# Designing a minibinder against a PepSY-like protein

The target is a putative beta-lactamase-inhibitor-like, PepSY-like protein from Flavobacteriaceae.

Target sequence: MKRRILMTVILAGILISCNYNDSPDVKTPSVVLNTFQREFPEAIDIRWEEFKDKYEVDFEYKNIDYSAIIARDGNLIKYKYEILSSQLPEAVNNTIKTNYDMRKIDDYEILKIGKITYYQIEIDGSLMDEKLIFNSTGDQNPQIKYFD

Starting binder: MTIEELKEKINEVYKDNSVANARELLAAFKEMLEQLDKDDPEVQALAELYEDIKEQVSEYGDDEYVDEDLALLMIAHGNELIIVAKKNQ

This is the structural model for those sequences.
Amino acid sequence: MKRRILMTVILAGILISCNYNDSPDVKTPSVVLNTFQREFPEAIDIRWEEFKDKYEVDFEYKNIDYSAIIARDGNLIKYKYEILSSQLPEAVNNTIKTNYDMRKIDDYEILKIGKITYYQIEIDGSLMDEKLIFNSTGDQNPQIKYFD
Amino acid sequence: MTIEELKEKINEVYKDNSVANARELLAAFKEMLEQLDKDDPEVQALAELYEDIKEQVSEYGDDEYVDEDLALLMIAHGNELIIVAKKNQ
Repeated sequence: MKRRILMTVILAGILISCNYNDSPDVKTPSVVLNTFQREFPEAIDIRWEEFKDKYEVDFEYKNIDYSAIIARDGNLIKYKYEILSSQLPEAVNNTIKTNYDMRKIDDYEILKIGKITYYQIEIDGSLMDEKLIFNSTGDQNPQIKYFD
Repeated sequence: MTIEELKEKINEVYKDNSVANARELLAAFKEMLEQLDKDDPEVQALAELYEDIKEQVSEYGDDEYVDEDLALLMIAHGNELIIVAKKNQ
């Protein structure tokens, strides 16, 4: 058991986890549901998927499409949500304009790892889409993987 | 601590998430934060995150490996610290 489960569970006092699971195909642990409800209260269109010892949840929160990864111990590992191109930092926008066809961009997202912000861009390609991730200065970091 | 030295410590954790490497990266975080403007809100936010990471790493024994998610958090924090450090050059 990861030590972060114990710390998260101690801080989370809410036990109404079963009422927020809209995905009957996944048995989601109470500690994971408690984290989800605390972080994204009143989320709707909730879909859970289990992958190894982690839980991926797709949902709508404040009228925006979100995805999150929560560890079995209840630790919120990362989450992402859709944004408008106007919400990109100038440095990221400049890098994209210089190197890519802006008209082929399908999707703009913010990725959060803890409190650290990255920007995800999906660009239409002829065979497969390009999936790019930038920090706030418009640089790519191969150590940080695109969150699908 | 230089930015290049911090980059190397981050890469060591990326390659090998041993507690030993995580502790060296924590020490690098501390040293870099001490060099930066403590009145800068971005520095303050990273210092708060440093304290949370430090507590999490402290729960591991000497011959253990930190959780992959903790290693990812440390890598992300370290790279953000580099960005802030460059602004203070």

Every structure and outcome here is computed rather than measured, with each effect inferred by comparing predicted interfaces.

## 1. Y to I at position 14

The predicted affinity conferred by Y to I at position 14 falls far below that of the starting binder, our first reference. Y14, in helix 1, rests against the target's Q143. The mutant cannot be placed confidently on the target, so its contacts are unknown, but isoleucine may be a poor substitute for a broad aromatic ring.

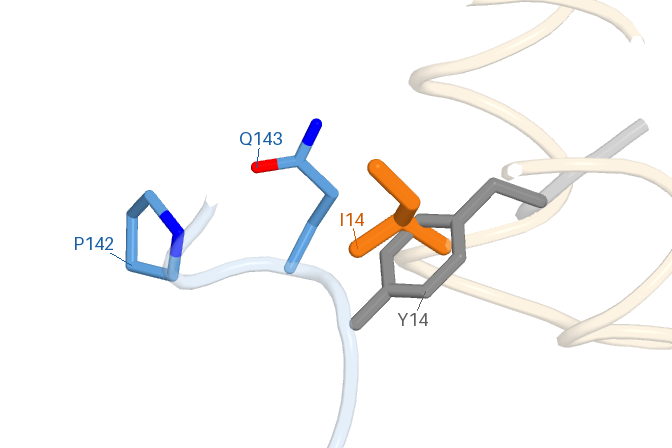
Y to I at position 14 beside target P142 and Q143, with the old side chain gray, the new one orange and target residues blue. These views use one predicted model apiece and draw its polar contacts as dashes; the description keeps to bonds found in a majority of the models.

## 2. E to Q at position 80, I to A at position 83

With E to Q at position 80 and I to A at position 83, predicted binding is much weaker than for the reference. In helix 4, Q80 still meets target I116, but A83 only grazes target N135 and T137, where isoleucine packed. Binder N79 loses its hydrogen bond to target Q143, while binder K86 gains a salt bridge to target D139. Lost packing is a plausible cause, though neither substitution is tested alone.

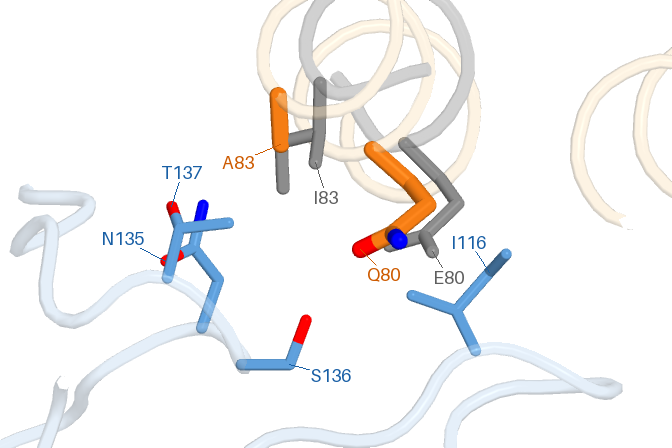
E to Q at position 80 and I to A at position 83, with target I116, N135, S136 and T137.

## 3. H to V at position 77

Given H to V at position 77, modelled binding rises. The helix 4 histidine hardly reaches target I116, whereas valine packs against it. This hydrophobic match seems to outweigh a lost hydrogen bond from binder N79 to target N141. The mutant becomes the reference.

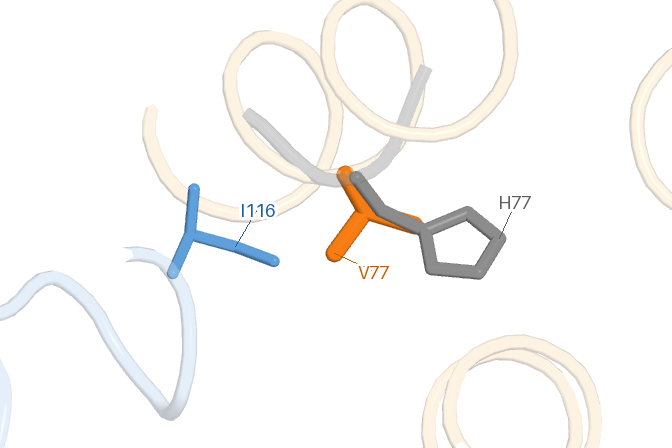
H to V at position 77, with target I116.

## 4. I to N at position 10

The computed affinity with I to N at position 10 trails the reference by a wide margin. Both helix 1 side chains only brush target Q143, but contacts shift elsewhere. Despite new salt bridges, binder A76, N79 and I83 lose interactions with target I113, Q143 and T137, respectively. Asparagine may disturb how the helices sit together.

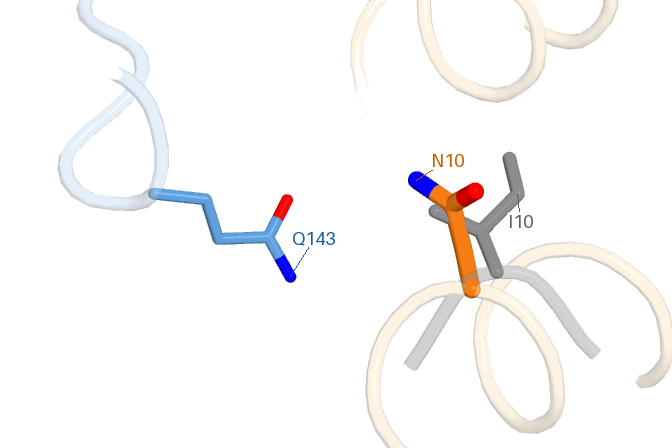
I to N at position 10, with target Q143.

## 5. Q to R at position 56

With Q to R at position 56, binding is predicted to be stronger. The helix 3 glutamine has no consistent partner, while arginine just reaches target N75, and binder N79 regains its hydrogen bond to target N141. So light a touch suggests a partly indirect benefit. R56 joins the reference.

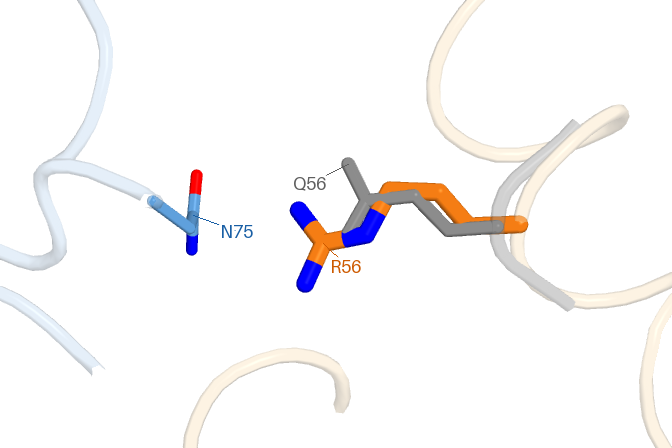
Q to R at position 56, with target N75.

## 6. I to T at position 10, N to S at position 79

Given I to T at position 10 and N to S at position 79, predicted binding drops sharply. T10 skims target Q143 as isoleucine did. In helix 4, N79 hydrogen-bonds to target N141 and Q143, but serine keeps only the N141 bond, perhaps because it is too short to span both.

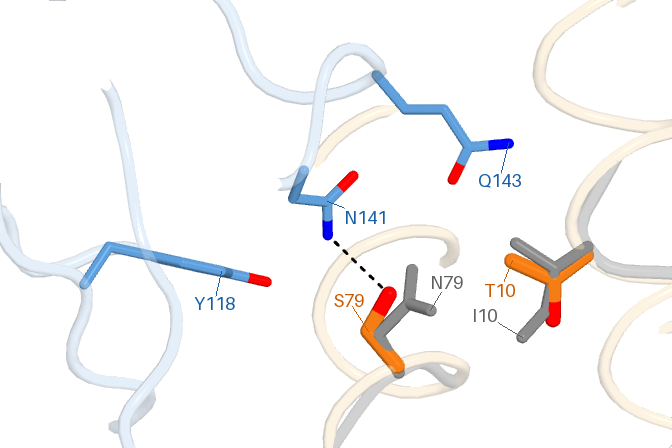
I to T at position 10 and N to S at position 79, with target Y118, N141 and Q143 and the old binder overlaid on the new pose.

## 7. L to M at position 49, D to P at position 62

The predicted affinity conferred by L to M at position 49 and D to P at position 62 exceeds that of the reference. In helix 3, the longer, flexible methionine settles against target K115 and I116, which leucine scarcely reached, and binder L73 gains packing on target I113. Loop position 62 has no lasting target contact either way, though proline might stiffen the loop. Either substitution could be responsible, and both are carried forward.

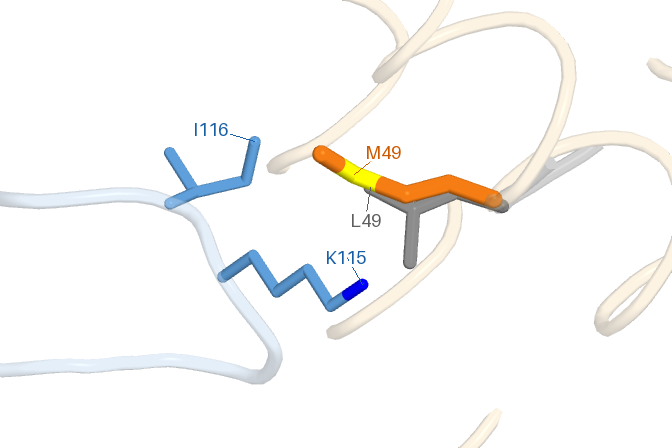
L to M at position 49, with target K115 and I116.

## 8. I to F at position 75, A to Y at position 76

With I to F at position 75 and A to Y at position 76, modelled binding is far weaker. In the reference's helix 4, I75 meets target Q143 and A76 nestles against target I113, I116 and Y118. The mutant has no reliable placement, but one or both rings may be too bulky for this close approach.

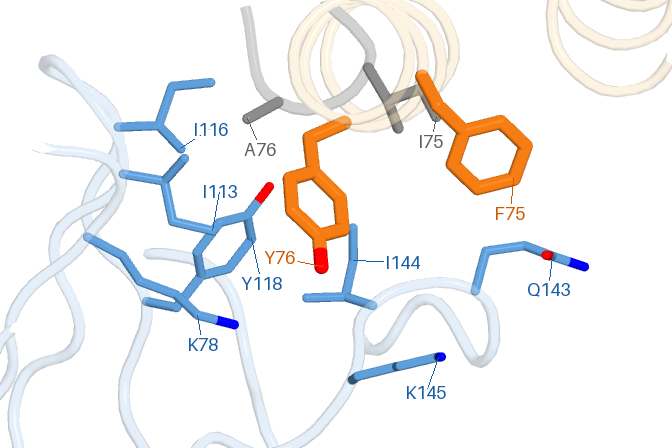
I to F at position 75 and A to Y at position 76, with target residues including I113, I116, Y118 and Q143.

## 9. I to K at position 83

Given I to K at position 83, computed binding falls steeply. Lysine keeps contact with target T137 and adds a hydrogen bond to target S136, but gives up packing on target N135. Polar as these neighbours are, they appear to prefer a branched hydrophobic partner, which also fits mutant 2.

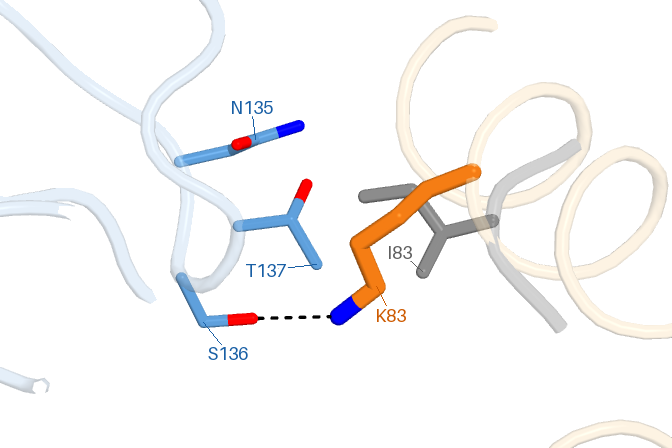
I to K at position 83, with target N135, S136 and T137.

## 10. I to T at position 10

The expected affinity with I to T at position 10 alone roughly equals that of the reference, which keeps isoleucine. The glancing contact with target Q143 persists, although binder A76 loses its packing on target I116. This points to serine 79 as the likely problem in mutant 6, albeit on an earlier background. Threonine branches like isoleucine, which may be why it is tolerated where asparagine is not.

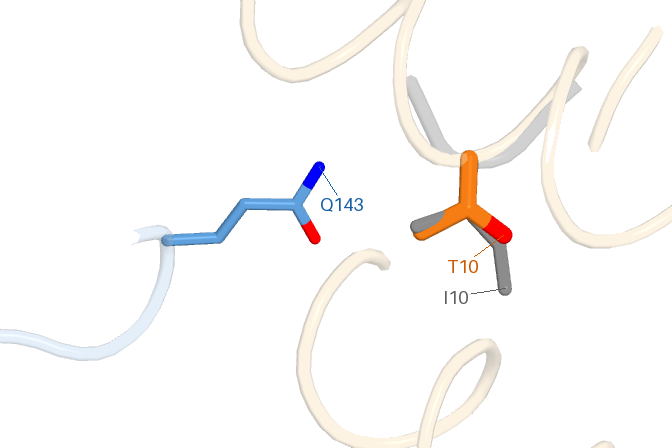
I to T at position 10, with target Q143.

## 11. I to T at position 10, I to A at position 75

With I to T at position 10 and I to A at position 75, predicted binding is about the same, and the reference stands. T10 again brushes target Q143, and A75 still packs against that residue, so bulk at position 75 seems dispensable. Binder M49 gains contact with target G114, while binder N79 trades its hydrogen bond to target N141 for packing.

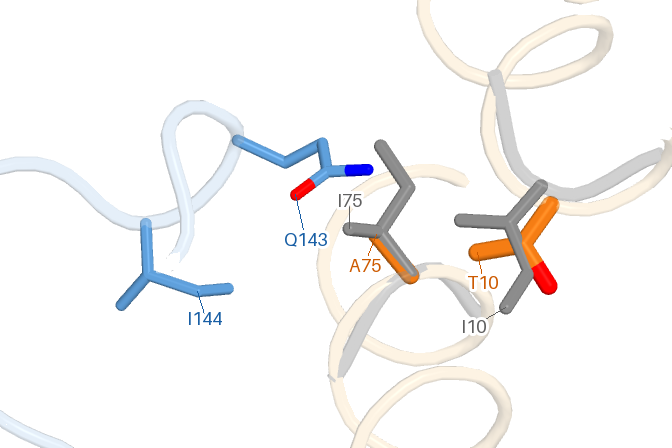
I to T at position 10 and I to A at position 75, with target Q143 and I144.

## 12. I to S at position 10, N to H at position 11

Given I to S at position 10 and N to H at position 11, modelled binding drops a long way. N11, in helix 1, hydrogen-bonds to target Q143, whereas H11 and S10 merely graze it. Binder N79 also loses its bond to that glutamine, and binder V77 its packing on target I116. The broken hydrogen bonds probably matter, but the substitutions' effects cannot be separated.

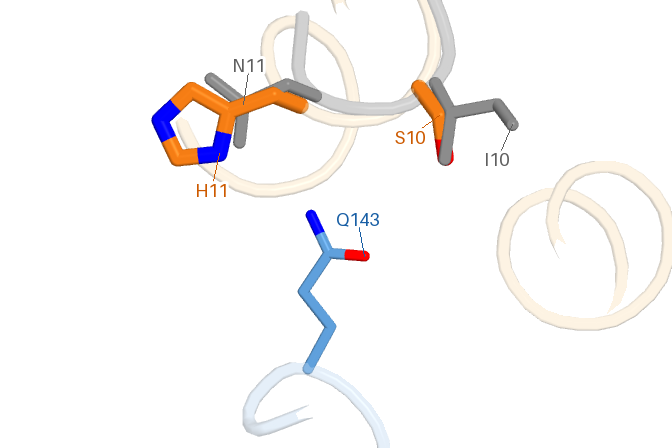
I to S at position 10 and N to H at position 11, with target Q143.

## 13. D to N at position 16

The computed affinity conferred by D to N at position 16 is close to that of the reference. Neither loop residue steadily engages the target, so removing the charge plausibly matters little. D16 stays.

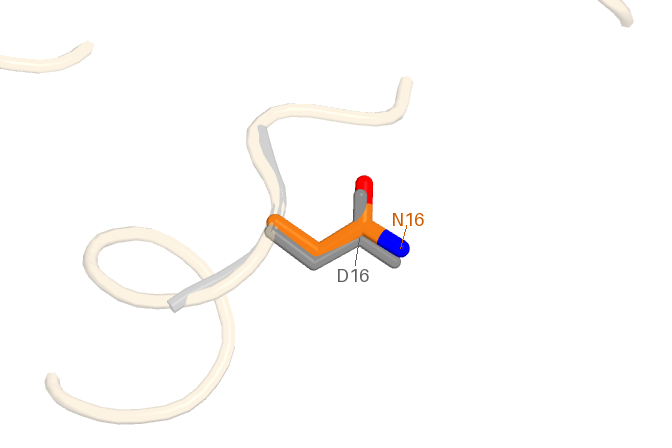
D to N at position 16, with no target residue near enough to draw.

## 14. A to I at position 45, I to A at position 75

With A to I at position 45 and I to A at position 75, predicted binding is stronger. In helix 3, I45 makes a new contact with target K115, whose long carbon chain can suit a hydrophobic partner. A75 still meets target Q143, and binder I10 now packs there too, while binder A76 and V77 lose packing on target Y118 and I116, respectively.

Since A75 brings no apparent gain in mutant 11, I45 is the likelier contributor, though it is never tested alone. Both enter the reference.

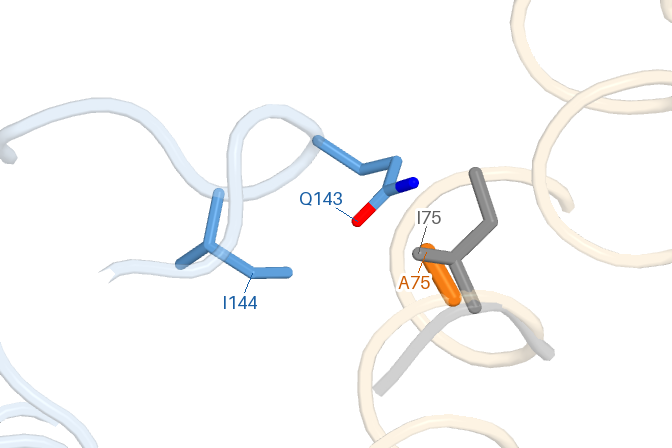
I to A at position 75, with target Q143 and I144.

## 15. V to A at position 19

Given V to A at position 19, expected binding stays level. Neither side chain makes a stable target contact from this spot in helix 2, and the reference keeps valine.

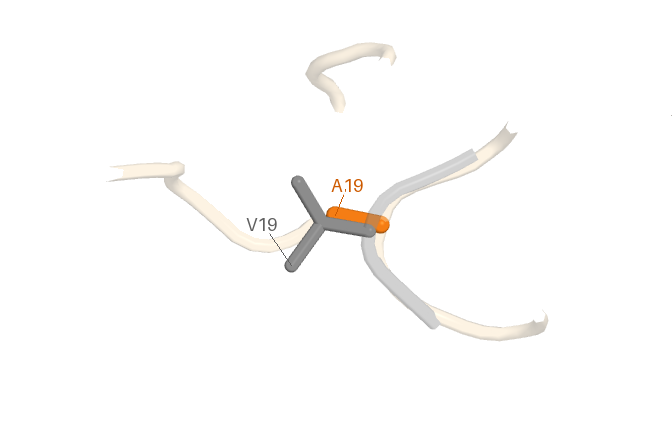
V to A at position 19, with no target residue near enough to draw.

## 16. Y to W at position 14

The predicted affinity with Y to W at position 14 about matches that of the reference, so tyrosine remains. Tryptophan also lies against target Q143. Alongside mutant 1, this suggests that an aromatic face is what counts here.

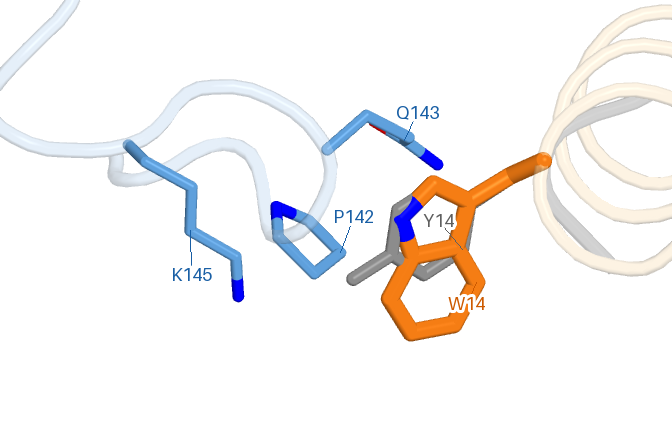
Y to W at position 14, with target P142, Q143 and K145.

## What this target wants from a binder

The best design is mutant 14, which carries I45, M49, R56, P62, A75 and V77. Its interface is modelled confidently, and it is predicted to bind far better than the starting binder.

Final binder: MTIEELKEKINEVYKDNSVANARELLAAFKEMLEQLDKDDPEVQILAEMYEDIKERVSEYGPDEYVDEDLALLMAAVGNELIIVAKKNQ

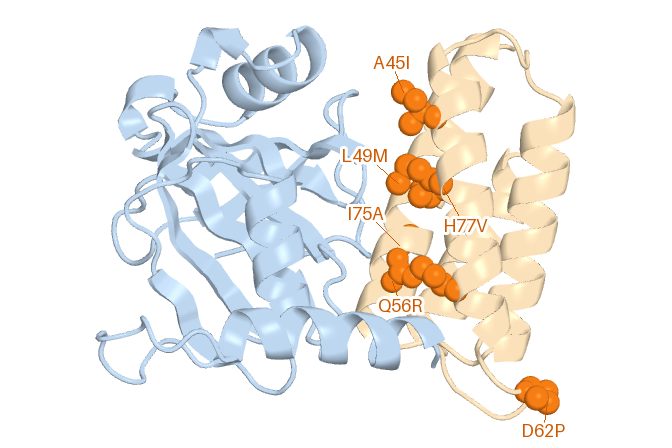
The final complex, with the target pale blue, the binder pale orange and side chains that differ from the start as orange spheres.

The predictions favor hydrophobic packing along target I113 to I116. Binder L72, L73 and a small A76 supply it from helix 4, and I45 and M49 from helix 3. Valine is preferred to histidine at binder position 77, although its packing does not persist in the final model. Binder I83 covers target N135 and T137, while the acidic E48 and D69, never varied, form salt bridges with target K115 and K54.

Around target Q143, the predictions favor an aromatic residue at binder position 14 and hydrogen-bonding asparagines at 11 and 79, with alanine sufficient at 75. They argue against isoleucine at 14, asparagine at 10 and lysine at 83. On the less direct evidence of paired substitutions, they also discourage shortening 79 or 83, combining serine at 10 with histidine at 11, and putting aromatic rings at both 75 and 76.